# Nanobody design against a DUF3077 domain-containing protein

The target is a DUF3077 domain-containing protein, possibly a single domain of it: MSPHSLAVSAIEASIETMLLPGSGPVEDAKAETLVVAYFSLLAIDSNEFKHYCERIRRIAERRKEAA

Starting nanobody (VHH), numbered sequentially like the target: QVQLVESGGGLVQAGDSLRLSCAASGRTSGTYSMGWFRQALGKEREFVAVILSSIPFTYYTDSVKGRFTISRDNAKNTVYLQMNSLKPEDTAVYYCAREAGYLQLSLLFDDGPEYWGQGTQVTVSS

Predicted structure:
């Protein structure tokens, strides 16, 4: 598995856990940390980094508003 | 309640350096991620730089990479933006920003910060 494929798989899986009932700040922080880590390792590029940061933020905000 | 006060702006020539400061006051216990945005006349406010609180990570918009450096002094609750090799295109009002308490990378987006400073003008003449 390429570093990029591994990074995308890990990040997508962490975002899926953010969507589960009962998820909260722990899941949000885990997803954010993986995005930062894989960007720092050059496994995702700047456009992907911004994309994932935006997606994570939108999910967390939507959950906070629903609460 | 948090107040952010920027300083260090001014009028300089292309190629000059400036150092902006952002002093945080009020309810500042703990360490928070901080960022800089800028708004040129007639343009939308744009992300410039962010420094995270939880890990040694900084991120810059492409047009300033290699020229600008964000740093902080936690003892003073102050964040800095060192701006080297300034260009006329850097002319803008510079805003300091702080996140709400988690999702530190919300500072990449204009609608993400919870607290904003009043801004400091930087003008770079050719």
């Amino acid at each position: 598995m390429s570093p990029h494929s591994l990074a995308v798989s890990a990040i997508e899986a962490s975002i899926e856990t953010m969507l589960l009932p009962g998820s909260g700040p722990v899941e949000d922080a885990k997803a954010e940390t993986l995005v930062v880590a894989y960007f720092s390792l050059l496994a995702i590029d700047s456009n992907e980094f911004k994309h994932y940061c935006e997606r994570i933020r939108r999910i967390a905000e939507r959950r906070k508003e629903a609460a | 309640q948090v107040q952010l006060v920027e300083s260090g702006g001014g009028l300089v020539q292309a190629g000059d350096s400036l150092r902006l400061s952002c002093a945080a006051s009020g309810r500042t216990s703990g360490t928070y991620s901080m960022g800089w945005f800028r708004q040129a006349l007639g343009k939308e406010r744009e992300f410039v730089a962010v420094i995270l609180s939880s890990i040694p990570f900084t991120y810059y918009t492409d047009s300033v990479k290699g020229r600008f450096t964000i740093s902080r002094d936690n003892a003073k609750n102050t964040v800095y933006l060192q701006m080297n090799s300034l260009k006329p295109e850097d002319t803008a009002v510079y805003y300091c920003a702080r996140e709400a308490g988690y999702l530190q990378l919300s500072l990449l987006f204009d609608d993400g910060p919870e607290y904003w400073g009043q801004g400091t003008q930087v003008t770079v003449s050719s």

All structures here are modelled, and every effect on binding comes from computation rather than experiment.

## CDR2 and the target's aromatic patch

F57→Y, in the binder's CDR2, is predicted to be very damaging. F57 rests against target V36, F39 and F49, whereas the tyrosine mutant cannot be placed reliably. This greasy patch probably offers the added hydroxyl no partner. The starting design remains the incumbent, the best so far, on which each mutant is built.

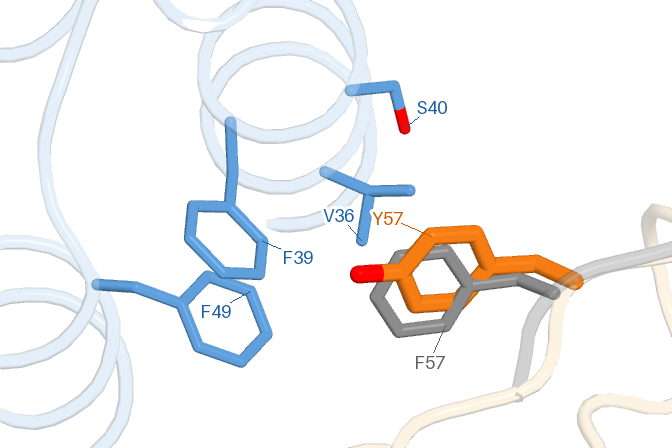
F57→Y, with the old side chain gray, the new one orange, and target V36, F39, S40 and F49 blue. These views use one predicted model apiece and draw its polar contacts as dashes; the text counts only contacts that most of the models share.

## CDR3 near target D28

In CDR3, L103→G is predicted to be strongly harmful. The leucine lies against target D28, while glycine only grazes target E32. Binder Y102 also leaves D28, and binder L105 loses its backbone hydrogen bond to E32, suggesting that the side chain at 103 steadies its neighbours.

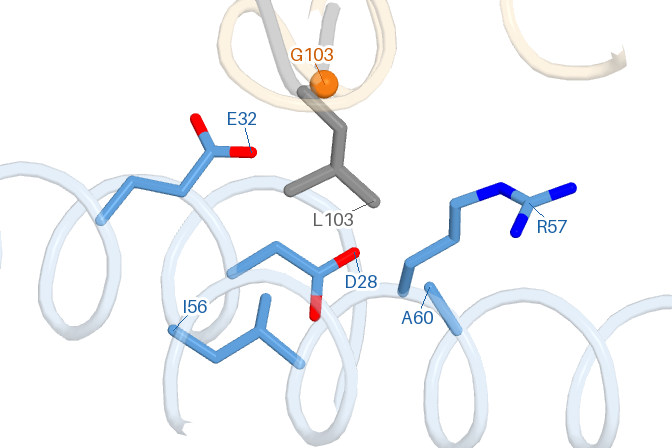
L103→G beside target D28, E32, I56 and A60.

Pairing L103→I with F109→L is predicted to be harmful. Isoleucine keeps target D28 and adds I56 and A60, but the smaller residue at 109 loses target C53. The hydrogen bond from binder Y59 to target S46 also goes. Neither swap is isolated, and the incumbent stands.

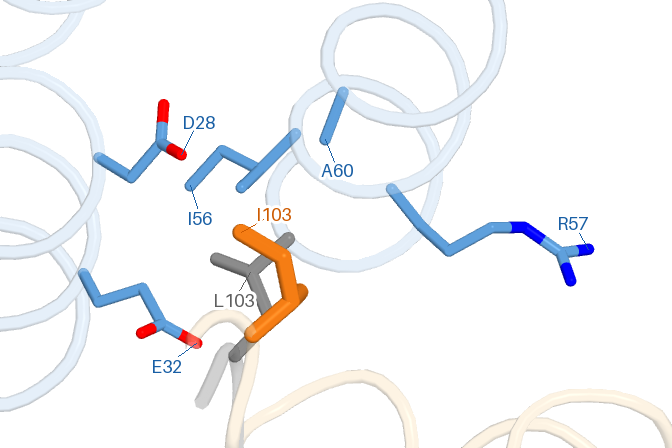
L103→I among target D28, I56, R57 and A60.

Y102→N with L103→I is predicted to be helpful, and this mutant becomes the incumbent. Asparagine hydrogen-bonds to target D28, where tyrosine only leaned, and isoleucine meets target D28, I56, R57 and A60. Binder Q104 gains a hydrogen bond to target E32. An amide plausibly suits the carboxylate and a branched hydrocarbon the adjoining nonpolar surface, though the credit belongs to the pair.

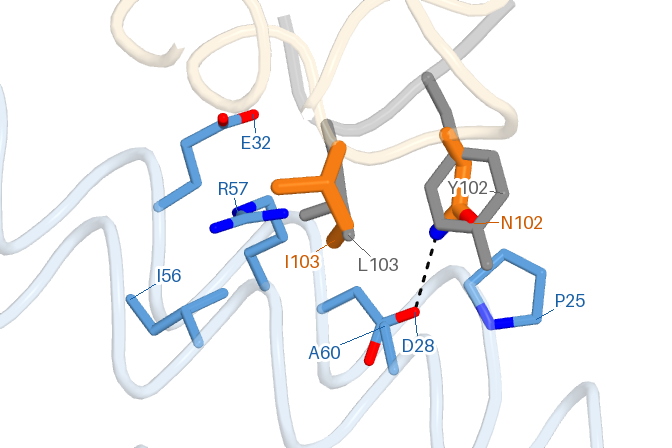
Y102→N and L103→I with target P25, D28, E32, I56 and A60.

The mutant carrying L52→Y in CDR2 and I103→R is predicted to be severely damaging. Tyrosine reaches target V36, which leucine hardly touched, but arginine gives up the isoleucine's packing, and binder N102 loses its bond to target D28. Despite the acids nearby, a long positive side chain seems a poor substitute at 103.

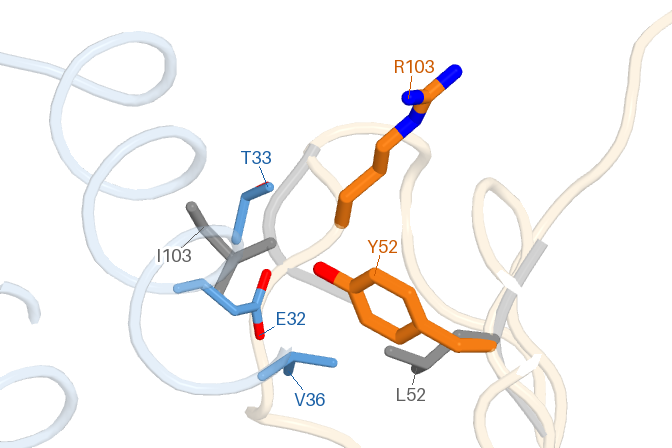
L52→Y and I103→R near target E32, T33 and V36, with the old binder laid onto the new pose.

## The hydrophobic face around target F49 and C53

Together, the CDR3 swaps N102→G and L108→N are predicted to be very harmful. The original residues supply a hydrogen bond to target D28 and nonpolar cover for target F49 and C53. The mutant has no dependable pose, so the cost of removing one amide and putting another on a greasy surface can only be inferred.

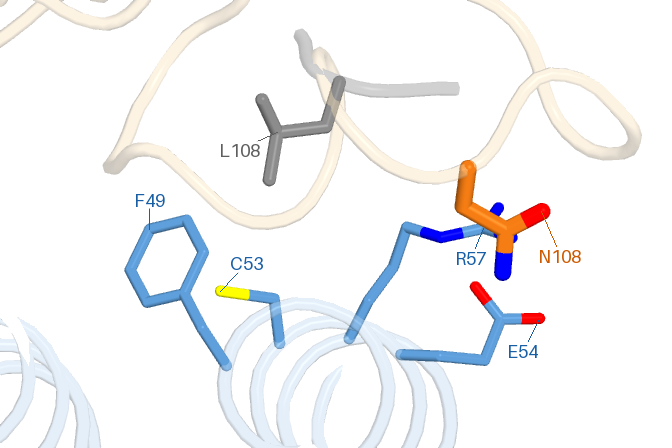
L108→N laid onto the earlier design's pose, near target F49, C53, E54 and R57.

Y59→E in CDR2, combined with F109→I, is predicted to be highly damaging. Glutamate retains target F39 but loses F49, and isoleucine retains target E54 and R57 but loses C53. Leucine at 109 also missed C53, so the ring's reach may matter.

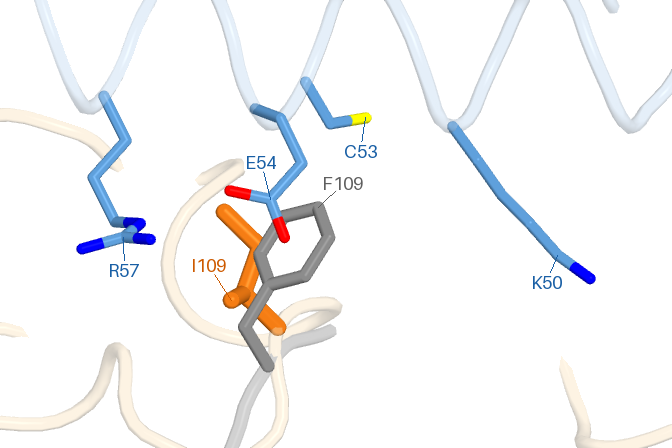
F109→I against target K50, C53, E54 and R57.

A double swap in CDR2, I55→F and F57→L, is predicted to be strongly harmful. Position 55 adds target T33 to V36, and leucine touches the same residues as binder F57 did. These local contacts do not explain the result. The losses appear in CDR3, where N102 and Q104 shed hydrogen bonds to target D28 and E32.

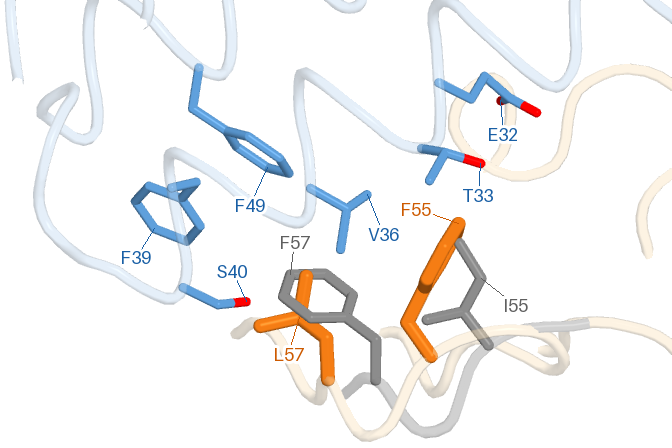
I55→F and F57→L over target T33, V36, F39 and F49.

## CDR3 along the helix bearing target R57

D111→E is predicted to be advantageous and is carried forward. The aspartate forms a salt bridge with target R57, yet the longer glutamate only brushes that arginine, and binder I103 loses contact with it too. The contacts leave the gain unexplained, but this salt bridge appears dispensable.

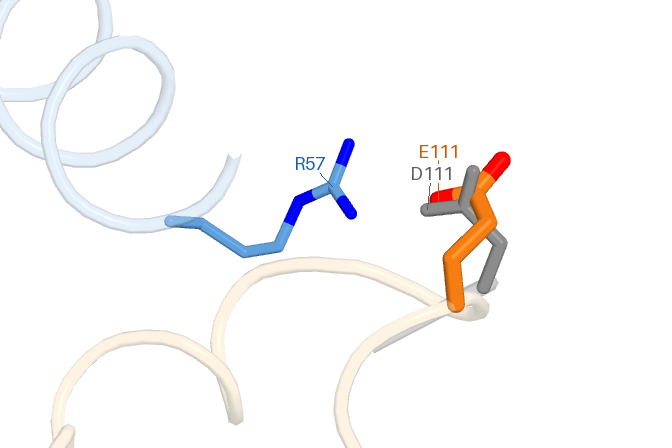
D111→E next to target R57.

The neighbouring swap D110→P is predicted to be harmless, with no clear benefit, so the incumbent stays. Neither side chain holds a lasting contact with the target, and the loop apparently accommodates proline's restricted backbone.

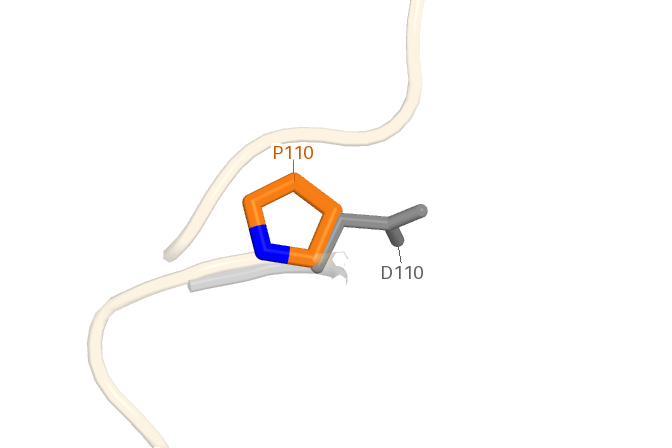
D110→P, with no target residue near enough to draw.

Combining S106→I with L108→V is predicted to be very damaging. Position 106 touches target R57 either way, but valine at 108 keeps only target C53, where leucine also covered F49. Valine may simply be too short to span both.

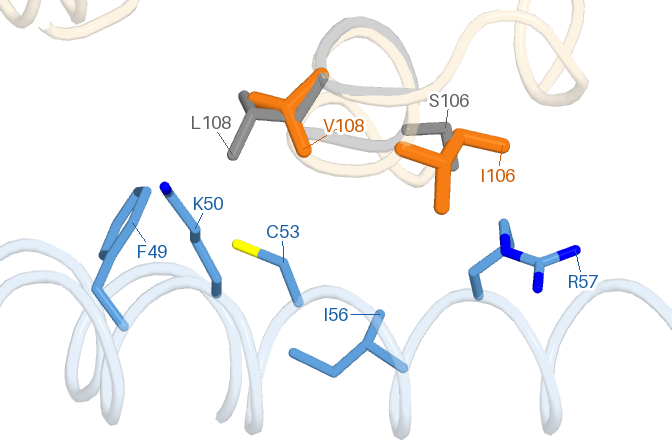
S106→I and L108→V with target F49, C53 and R57.

N102→S plus I103→K is predicted to be severely harmful. Serine loses the asparagine's hydrogen bond to target D28 and only skims P25. Lysine keeps target A60 but leaves D28 and I56. As with arginine, a positive charge at 103 finds no salt bridge to repay the lost packing.

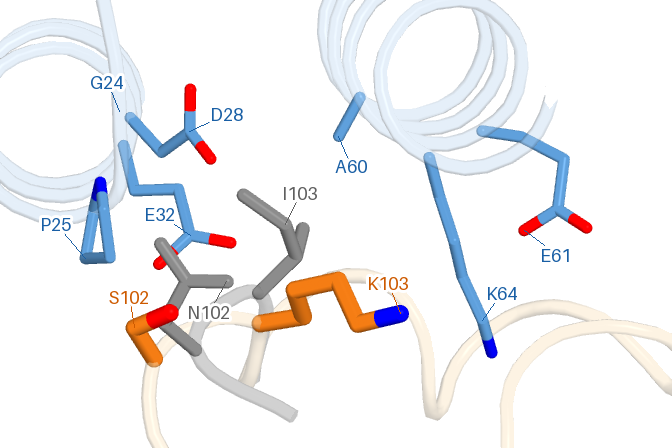
N102→S and I103→K near target P25, D28, E32 and A60.

With S106→I and E114→D together, the change is predicted to be helpful, and both swaps enter the incumbent. Isoleucine lies on target R57 as serine did, while aspartate makes a salt bridge to target K64 that glutamate lacked. The new charge pair is a plausible cause, although it is not tested alone. The result also points to L108→V as the likelier liability in the earlier I106 mutant.

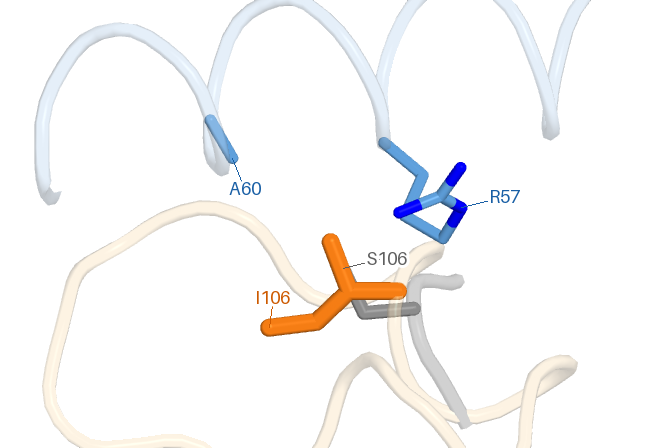
S106→I beside target R57 and A60.

## The CDR3 flanks and the segment facing target E32

Introducing two prolines, E99→P and D110→P, is predicted to be advantageous, and both are kept. Neither position steadily touches the target before or after. Elsewhere, binder L105 gains target V35 and binder I55 loses target T33. The prolines may stiffen CDR3 in its bound shape. Since D110→P alone was neutral on an earlier incumbent, E99→P or the combination is probably responsible.

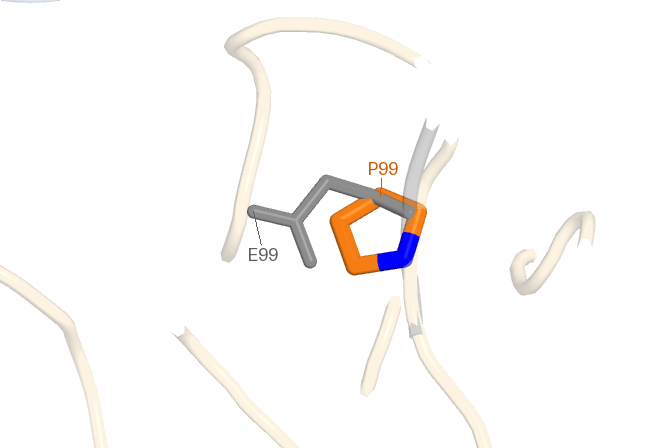
E99→P, with no target residue within drawing range.

E111→Q is predicted to be tolerated, making little difference, and the incumbent retains E111. Glutamate grazes target R57 and E61, and glutamine grazes R57 alone. A negative charge seems unnecessary at this peripheral position.

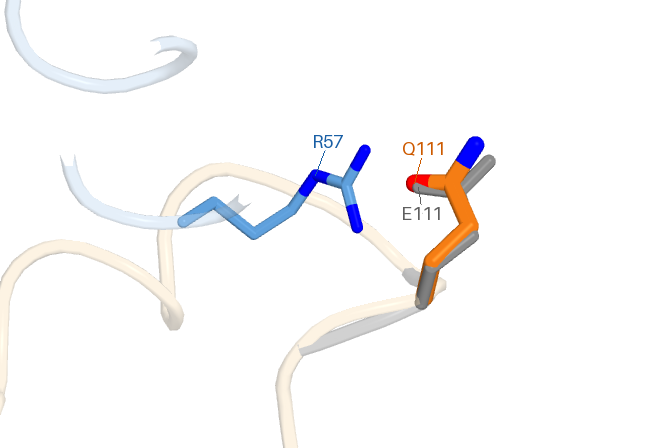
E111→Q alongside target R57.

The pair L105→A and G112→L is predicted to be highly damaging. Binder L105 lies across target E32, V35, V36 and C53 and bonds to E32 through its backbone, while alanine scarcely reaches E32. Leucine at 112 loses the glycine's faint contact with target R57 and K64, and the binder shifts on the target. A cavity at 105, the loss of glycine's backbone freedom, or both could account for this.

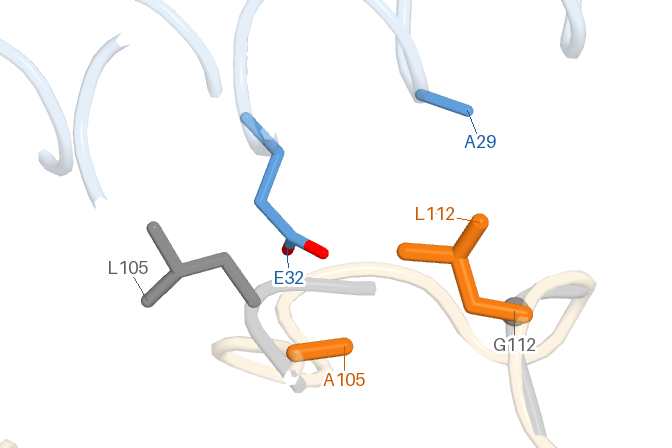
L105→A and G112→L near target A29 and E32, with the old binder laid onto the new pose.

Q104→Y alongside L108→R is predicted to be strongly harmful. In the incumbent, Q104 makes a backbone hydrogen bond to target E32, and L108 covers target F49 and C53. No trustworthy placement emerges for the mutant. Burying a charge on that nonpolar surface is a likely problem, though every swap at 108 comes with a second change.

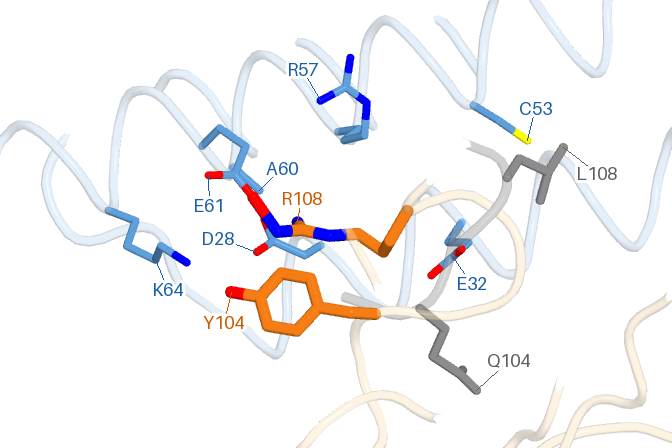
Q104→Y and L108→R with target D28, E32, C53 and R57.

Swapping two neighbours, I103→G and Q104→L, is predicted to be very damaging. Leucine preserves the backbone bond to target E32 and adds packing there, but glycine abandons target D28 and A60, and binder N102 loses its hold on target P25 and D28. A new salt bridge from binder D62 to target K50 does not compensate. The resemblance to L103→G implicates the glycine.

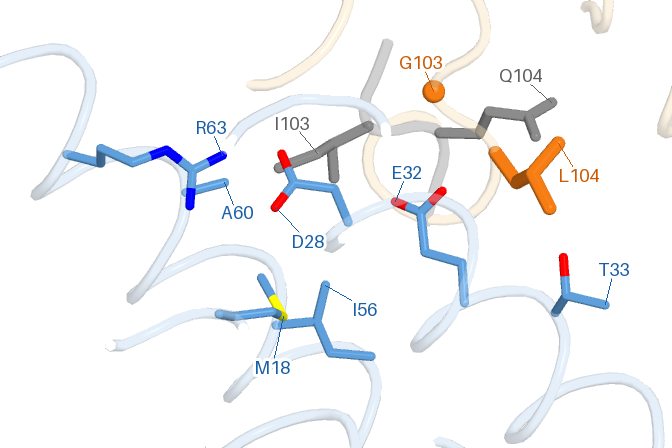
I103→G and Q104→L among target D28, E32, I56 and A60.

## The whole interface

The best design carries E99→P, Y102→N, L103→I, S106→I, D110→P, D111→E and E114→D, all in CDR3. Its interface is modelled with confidence and is predicted to be far better than the starting one.

Final sequence: QVQLVESGGGLVQAGDSLRLSCAASGRTSGTYSMGWFRQALGKEREFVAVILSSIPFTYYTDSVKGRFTISRDNAKNTVYLQMNSLKPEDTAVYYCARPAGNIQLILLFPEGPDYWGQGTQVTVSS

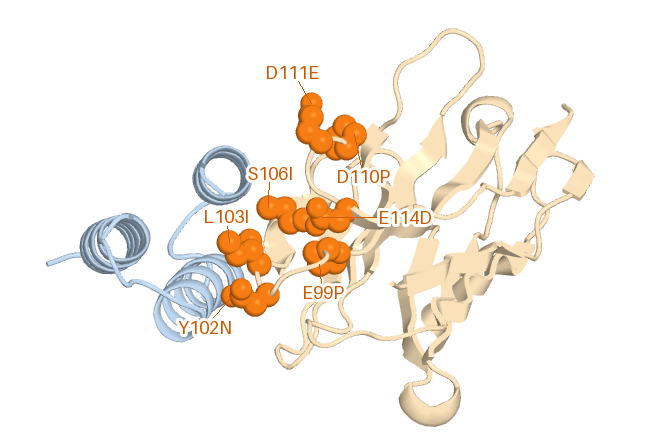
The final complex, with the target pale blue, the binder pale orange, and side chains that differ from the start as orange spheres.

The predictions favor a hydrophobic core against this helical target. Binder F57 and Y59 cover target F39 and F49, binder L105 spans target V35, V36 and C53, and binder L108 and F109 close around C53. Aromatic rings are the best-supported choice at 57, 59 and 109, and leucines at 105 and 108, though much of that evidence comes from paired swaps.

Around this core, they favor asparagine at 102 to bond with target D28, an aliphatic side chain such as isoleucine at 103, and a backbone at 104 and 105 that stays bonded to target E32. Binder I106 on target R57 and binder D114 opposite target K64 are favored as a pair, as are the prolines at 99 and 110. Position 111 accepts glutamate or glutamine.

The changes to avoid are tyrosine at binder position 57, glycine or a positive charge at 103, and smaller or polar replacements in the core. An extra contact at the rim is not expected to make up for lost packing at the centre.